The binder covers a helical face of an ESAT-6-like protein from unclassified Oscillospiraceae, where methionines and small residues lie among glutamates, asparagines and other polar side chains. It is a 118-residue nanobody, numbered sequentially and not by an antibody scheme. All structures here are computed, and every outcome is a prediction drawn from them, not a measurement.

Target sequence: MGNDRIEIDFHAAMESADALDQIAADLENALNNSYGEAMMRLSESWKGTNASFYQEKAAALMEQIQGSVNQIRSGAEEVRRTANRIHKAELLARTLAEARNY

Starting nanobody: QVQLVEYGGGSVQAGGYLRLSCVASGSVSRIIITGWYRQAPGKERELVASISKNGYINYADSVKGRFTISRDNAKNTVYLQMNSLKPEDTAVYYCAALYLGRLLILYWGQGTQVTVSS

Co-folded model of the target and the binder:
């Protein structure tokens, strides 16, 4: 199981999934911390009947960005699931090939 | 919709401490950031501390090292621990929560008075 191609490819896929999760976490932090902090300060100072238009647009953007975060996390899980399935299939194929008599 | 209720205000001598609580009710899962504002007489309201849904914390420079914000999700409560209180901390303290619904709305509590005597 050391450095053969099956294990190298599997670990590379798992590292890519981890990188996607880190990207999702960074985006979620920016959304909740930076964007949210700015909107909190704006909402504190901007009042009136016309505020609802900016409030609606700001909410929609926040939901869109959260949706992208969720999609990236789902993609990471799909990469992991696929990598596990391929890894098991490649190990089985090797085992079957090695068991053949010649 | 959310409702916010502050607790824990009062009078204390300089160097003392107080702990404020902000209890949230309603659609609390839609709160993105909860924060504490304060307003002293004749001054503009200022953000003192905030904590985001994912736990990121900010403080005003004037309170760093003295105040600590924290959250208990089981109780839907955000706390402000105020240590080493100074007369300059005297203000009405308001809890505010940024709510993500169809509109992005900042909800406010009623405020609680904090008075620090020299």
């Amino acid at each position: 199981m050391g450095n053969d191609r099956i294990e190298i490819d599997f670990h590379a896929a798992m590292e890519s999934a981890d990188a996607l999760d880190q990207i999702a976490a960074d985006l979620e932090n920016a959304l909740n911390n930076s964007y949210g902090e700015a909107m909190m300060r704006l909402s504190e100072s901007w009042k009136g009947t016309n505020a609802s238009f900016y409030q609606e647009k700001a909410a929609a953007l926040m939901e869109q960005i959260q949706g992208s975060v969720n999609q990236i996390r789902s993609g990471a899980e799909e990469v992991r699931r696929t990598a596990n399935r391929i890894h098991k299939a490649e190990l089985l194929a090797r085992t079957l090939a090695e068991a053949r008599n010649y | 919709q959310v409702q916010l209720v502050e607790y824990g205000g009062g009078s204390v001598q300089a160097g003392g401490y107080l702990r404020l609580s902000c209890v949230a009710s309603g659609s609390v899962s839609r709160i993105i950031i909860t924060g504490w504002y304060r307003q002293a007489p004749g001054k503009e309201r200022e953000l003192v501390a905030s904590i985001s849904k994912n736990g990121y914390i900010n403080y005003a420079d004037s309170v760093k090292g003295r105040f600590t914000i924290s959250r208990d999700n089981a109780k839907n409560t955000v706390y402000l621990q105020m240590n080493s209180l100074k007369p300059e901390d005297t203000a009405v303290y308001y809890c505010a929560a940024l709510y993500l619904g169809r509109l992005l709305i900042l909800y406010w509590g009623q405020g609680t008075q904090v008075t620090v005597s020299s």

At the start, the binder's CDR3 lies across the target's M39, M40 and the stretch from Q55 to E63. CDR1 reaches N32, G36, M40, M62 and E63, CDR2 meets N29, N32, N33 and E37, and the framework approaches E44. Every substitution is in the binder, and each trial is compared with the reference, the best design up to that point.

The first trial makes Y56M in CDR2, where the tyrosine rests against the target's N33. The predicted binding call is a gain. Methionine keeps that contact, and the binder's N54 adds a hydrogen bond to the backbone of target E28. A slimmer, flexible side chain may let the loop settle more easily. Y56M enters the reference.

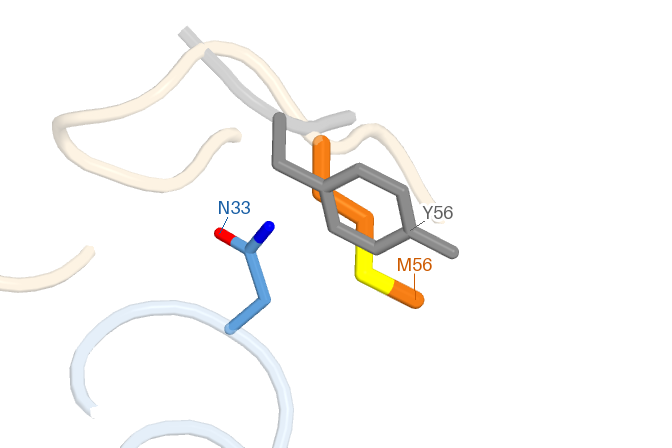
Y56M beside N33, with the old side chain in gray, the new one in orange and target residues in blue. These views use one predicted model apiece and draw its polar contacts as dashes; some don't hold up in repeat predictions, and the text doesn't count them.

The next trial combines M56Q, at the same N33 contact, with A97H in CDR3, where alanine has no lasting contact with the target. Predicted affinity stands above that of the reference. Q56 stays against N33, and H97 makes no stable contact. Elsewhere, binder L47 reaches target R41 and binder L104 reaches target M62. An amide plausibly suits this asparagine-rich patch, but histidine could act indirectly, so neither substitution can claim the gain. Both carry forward.

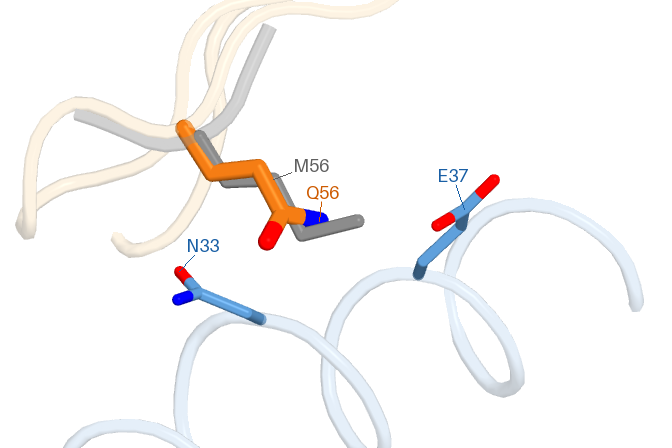
M56Q with target residues N33 and E37.

Q56R then changes the residue against target N33, while L106H replaces a CDR3 leucine lying on target M40, S43 and E44. For this binder, the pair is predicted to hinder binding. R56 adds a salt bridge to E37, and H106 stays on M40 and hydrogen-bonds to its backbone, but leaves S43 and E44. In the framework, Y37 loses a hydrogen bond to target E44, and L47 loses M40 and R41. These losses may outweigh the new polar contacts, and the reference is unchanged.

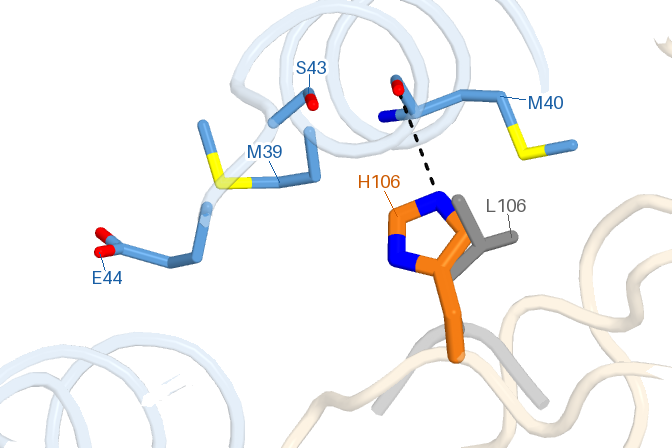
L106H with target residues M39, M40, S43 and E44.

Another trial pairs I32A in CDR1 with G101K in CDR3. The isoleucine contacts target N32 and M62, and the glycine only grazes A59. The variant's predicted engagement with the target fades sharply, and no reliable bound arrangement emerges. Alanine may leave M62 less well covered, or lysine may disturb a turn that needs glycine. The trial cannot separate the two, and both are dropped.

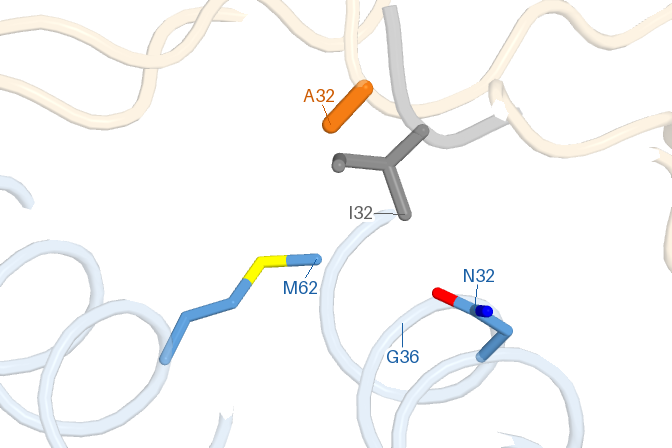
I32A with target residues N32, G36 and M62.

I33K, S52V and L106G follow, with one substitution in each CDR. In the reference, I33 lies on target G36, E37 and M40, the binder's S52 hydrogen-bonds to target N33, and L106 covers M40, S43 and E44. The variant's interface is predicted to bind better.

K33 keeps M40, forms a salt bridge with E37, and hydrogen-bonds to N33 and the backbone of N32. Lysine seems well suited to this boundary, laying its carbon chain on methionine and its charge among polar groups. V52 meets target N32, and G106 makes a backbone hydrogen bond to S43. Framework Y37 trades its hydrogen bond with target E44 for one with E37 and also touches R41, while binder R30 loses its salt bridge to E63. The gain belongs to the set, and all three enter the reference.

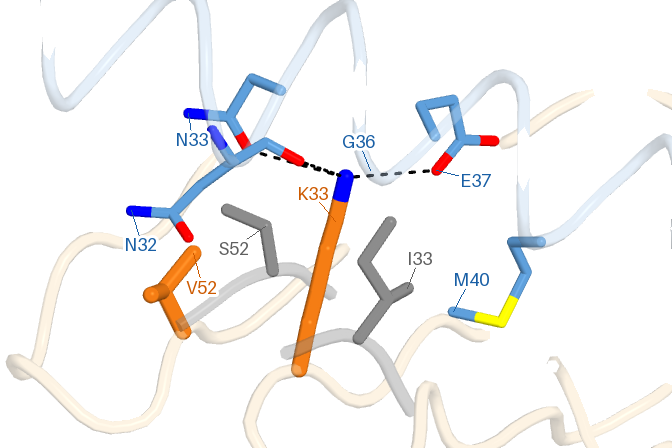
I33K and S52V with target residues N32, N33, G36, E37 and M40.

The following trial makes L103N, I105A and G106M in CDR3. L103 rests on the target's S52, Q55 and E56, I105 touches Q55, and G106 holds the backbone bond to S43. With these introduced, we expect much looser binding. The complex cannot be modelled with confidence, perhaps because the loop loses nonpolar surface around Q55 while gaining bulk near S43. None is kept.

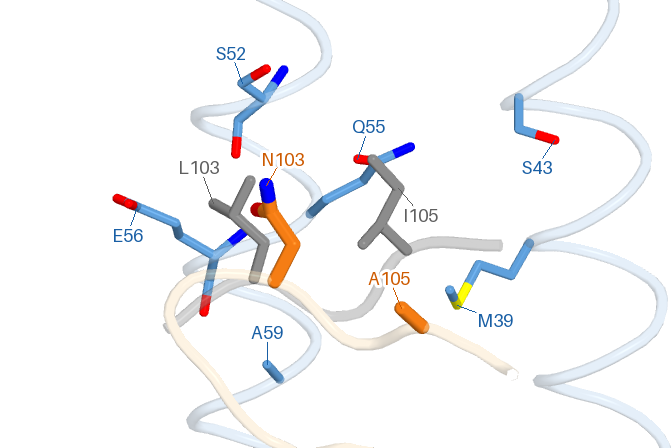
L103N and I105A with target residues M39, S43, S52, Q55, E56 and A59.

I32M, R102S and G106T alter, respectively, a contact with target M62, a salt bridge with E56 and the bond to S43. The predicted binding call is a loss. M32 still meets M62, but S102 only brushes the target, and T106 contacts M40 in place of S43. Binder R30 regains its bridge to E63, while K33 loses its hydrogen bond to N33. No single cause stands out among these shifts, and the reference holds.

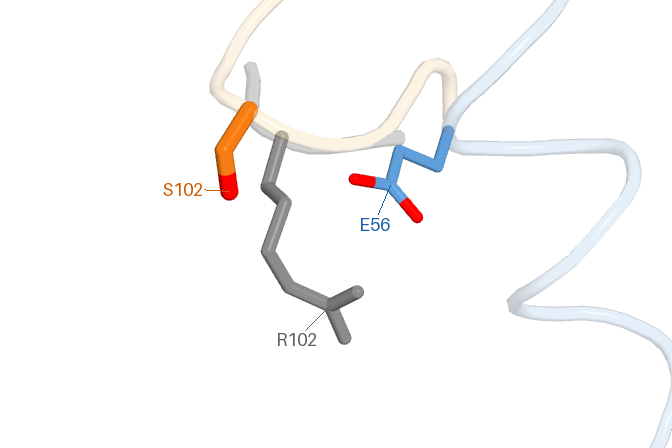
R102S with target residue E56.

G101T, L103T and G106D come next, replacing the glycine near target A59, the leucine on target S52, Q55 and E56, and the glycine bonded to S43. Predicted affinity falls far below that of the reference, with no dependable placement of the binder. Losing both glycines may restrict the loop, threonine offers less nonpolar surface than leucine, and aspartate would bring negative charge near target E44. Any of these could contribute, and the set is discarded.

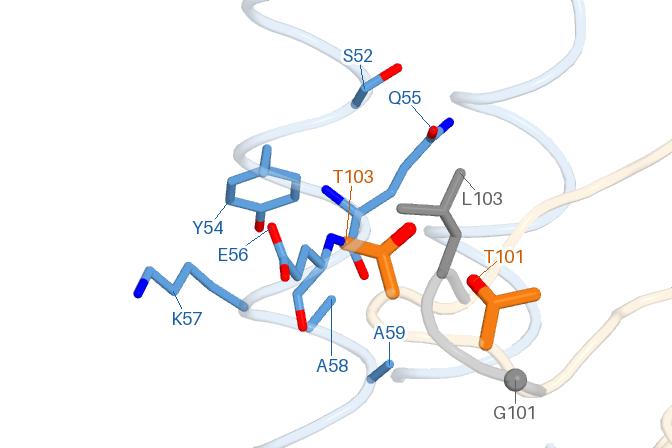
L103T and G101T, overlaid on the reference pose, with target residues S52 and Y54 through A59.

L98K is tried alone, at a CDR3 leucine seated on target G36, M39 and M40. For this binder, it is predicted to hinder binding severely, leaving no well-defined complex. Glycine and two methionines offer a nonpolar surface, where a lysine would probably have to bury its charge without a partner. Leucine stays.

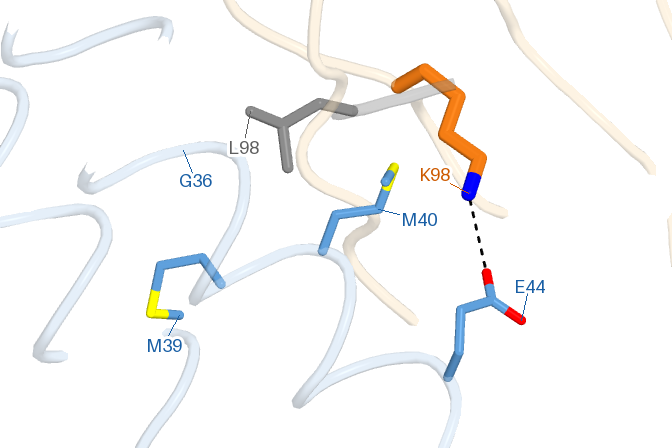
L98K with target residues G36, M39, M40 and E44.

G101P is also tested alone, at the glycine that skims target A59. The variant's modelled engagement fades drastically, and its position on the target becomes uncertain. So little direct contact cannot explain the result. More likely, the turn needs backbone angles that glycine allows and proline forbids, which would also fit the earlier variants carrying lysine or threonine here. Glycine is retained.

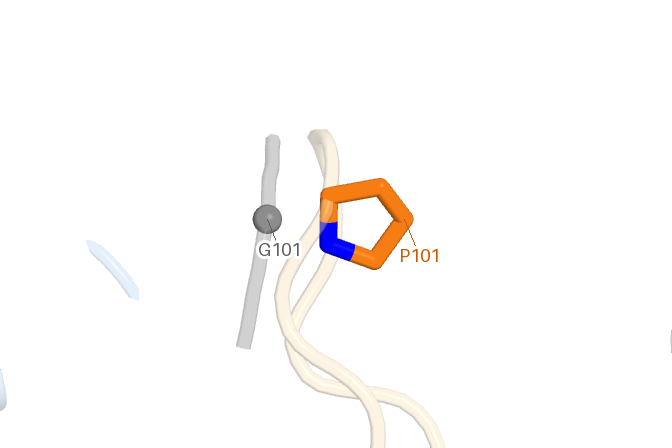
G101P, with no target residue near enough to be drawn.

V52S and G106L restore starting residues, together with L103K. In the reference, V52 touches target N32, L103 covers target S52, Q55 and E56, and G106 bonds to S43. This interface is predicted to bind worse. The restored serine and leucine recover their original contacts, and K103 stays along Q55 and E56 while hydrogen-bonding to the target's S52. However, binder K33 loses its hydrogen bonds to N32 and N33, and binder Y37 switches from target E37 back to E44. This suggests that the network around K33 depends on the residues at 52 or 106. The reference remains.

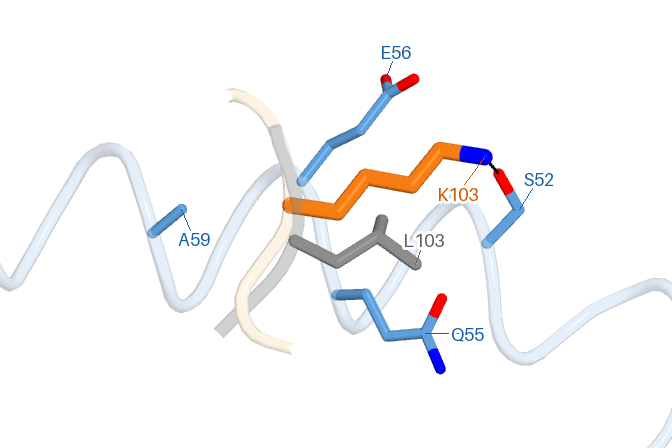
L103K with target residues S52, Q55, E56 and A59.

L104E changes a CDR3 leucine whose side chain sits among target Y35, M39, A58, A59 and M62, and whose backbone hydrogen-bonds to that of Q55. If we introduce it, we expect far looser binding. No trustworthy complex results, probably because a carboxylate is costly to bury in such a hydrophobic pocket. L104 is kept.

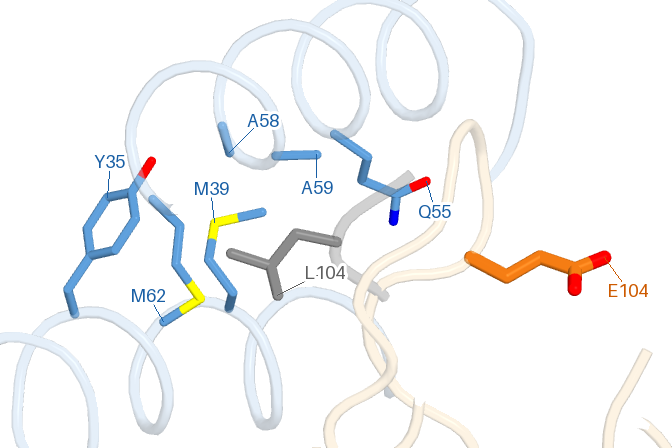
L104E, overlaid on the reference pose, with target residues Y35, M39, Q55, A58, A59 and M62.

L100F enlarges a CDR3 residue lying on target A59, M62 and E63. The predicted binding call is essentially no change. Phenylalanine touches the same residues, while binder N54 loses its hydrogen bond to E28 and binder R102 fits less closely against E56. The site appears to have room for a ring without rewarding it, so leucine remains in the reference.

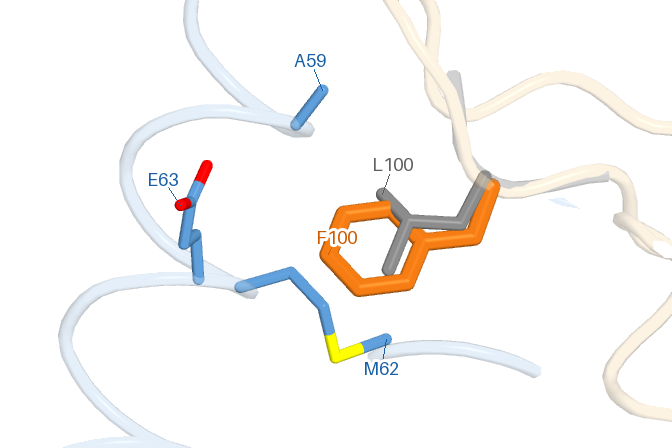
L100F with target residues A59, M62 and E63.

A further trial makes V52G and N58Y in CDR2 with L103F in CDR3. V52 contacts target N32, N58 barely reaches N33, and L103 lies on target S52, Q55 and E56. Predicted affinity stands below that of the reference. F103 preserves the leucine's contacts, but neither G52 nor Y58 holds on to the target, and binder K33 again loses its hydrogen bond to N33. The CDR2 changes are a plausible cause, though they are not isolated. Nothing carries forward.

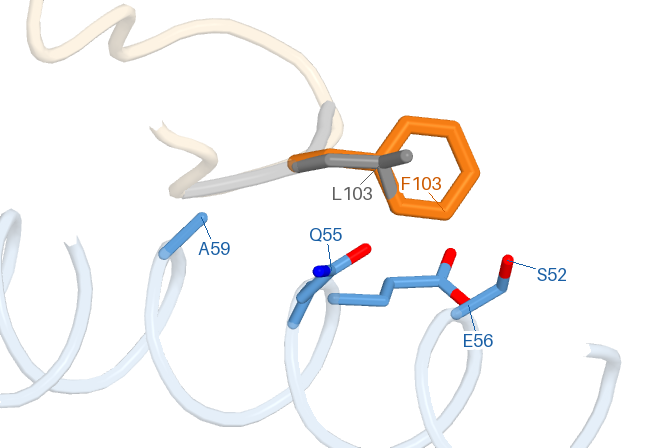
L103F with target residues S52, Q55, E56 and A59.

R102K replaces the arginine that lies against target E56 and forms a salt bridge with it. For this binder, the substitution is predicted to be roughly binding-neutral. K102 makes only glancing contact with Q55, E56 and A59, so the bridge appears dispensable, at least while the positive charge remains. The reference keeps arginine.

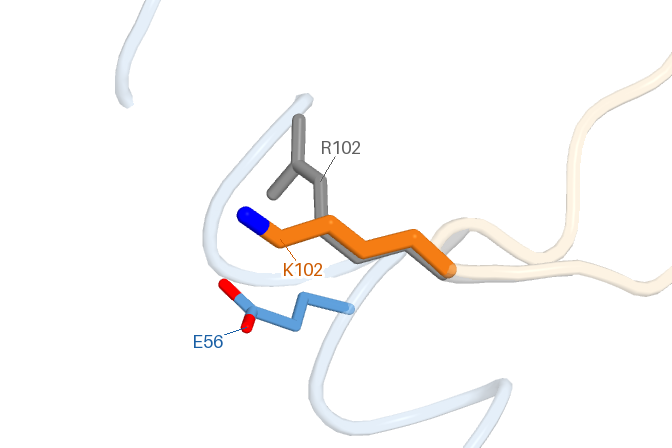
R102K with target residue E56.

L98V, L103G and G106I change the leucine on target G36, M39 and M40, the leucine on target S52, Q55 and E56, and the glycine bonded to S43. The variant's predicted engagement fades steeply, and the binder finds no convincing position. Shortening both leucines probably removes useful packing, and a branched side chain at 106 may crowd the interface. Their separate effects are unknown, and none is adopted.

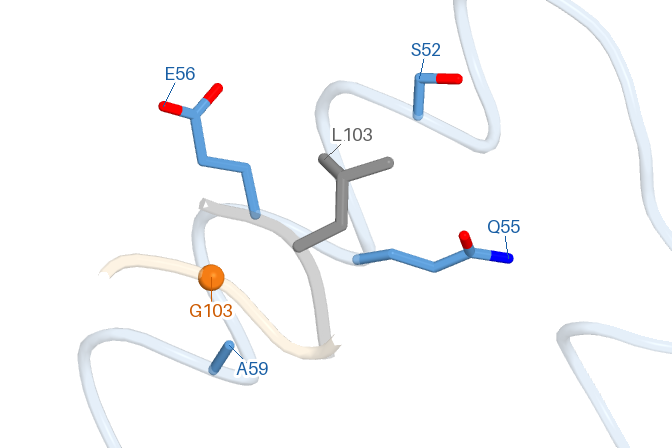
L103G with target residues S52, Q55, E56 and A59.

The best design overall is the reference established in the fifth trial, carrying I33K, S52V, Y56Q, A97H and L106G. It is predicted to bind far better than the starting nanobody, with a confidently modelled interface.

Final nanobody: QVQLVEYGGGSVQAGGYLRLSCVASGSVSRIIKTGWYRQAPGKERELVASIVKNGQINYADSVKGRFTISRDNAKNTVYLQMNSLKPEDTAVYYCAHLYLGRLLIGYWGQGTQVTVSS

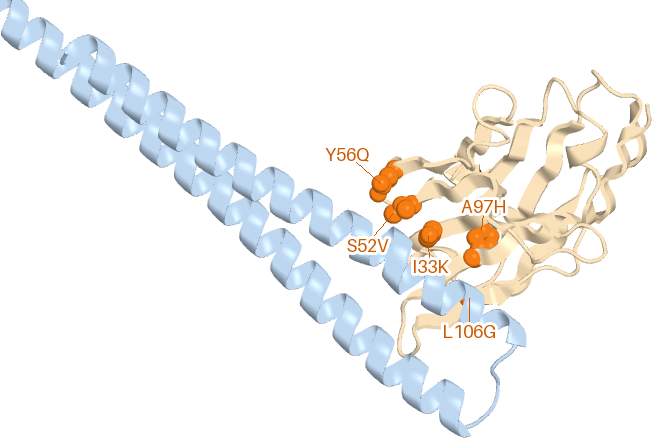
The final complex, with the target in pale blue, the binder in pale orange and side chains that differ from the start as orange spheres.

The predictions favor a hydrophobic center with polar contacts around it. The clearest evidence is for nonpolar side chains at binder position 98, on target G36, M39 and M40, and at 104, in the pocket formed by Y35, M39, A58, A59 and M62. Glycine at 101 appears to support the loop between them. Position 100 accepts leucine or phenylalanine, and 102 accepts arginine or lysine.

The other preferences come from combined substitutions and are less certain. They favor lysine at binder position 33, facing target E37, with valine at 52, glutamine at 56 hydrogen-bonding to target N29 and N33, and glycine at 106 beside target S43. Isoleucine at 32 and leucine at 103 are worth keeping, and only variants with a large side chain at 103 retain a well-defined complex. The predictions argue against charge at 98 or 104, replacing G101, and assuming that an extra salt bridge will improve a design.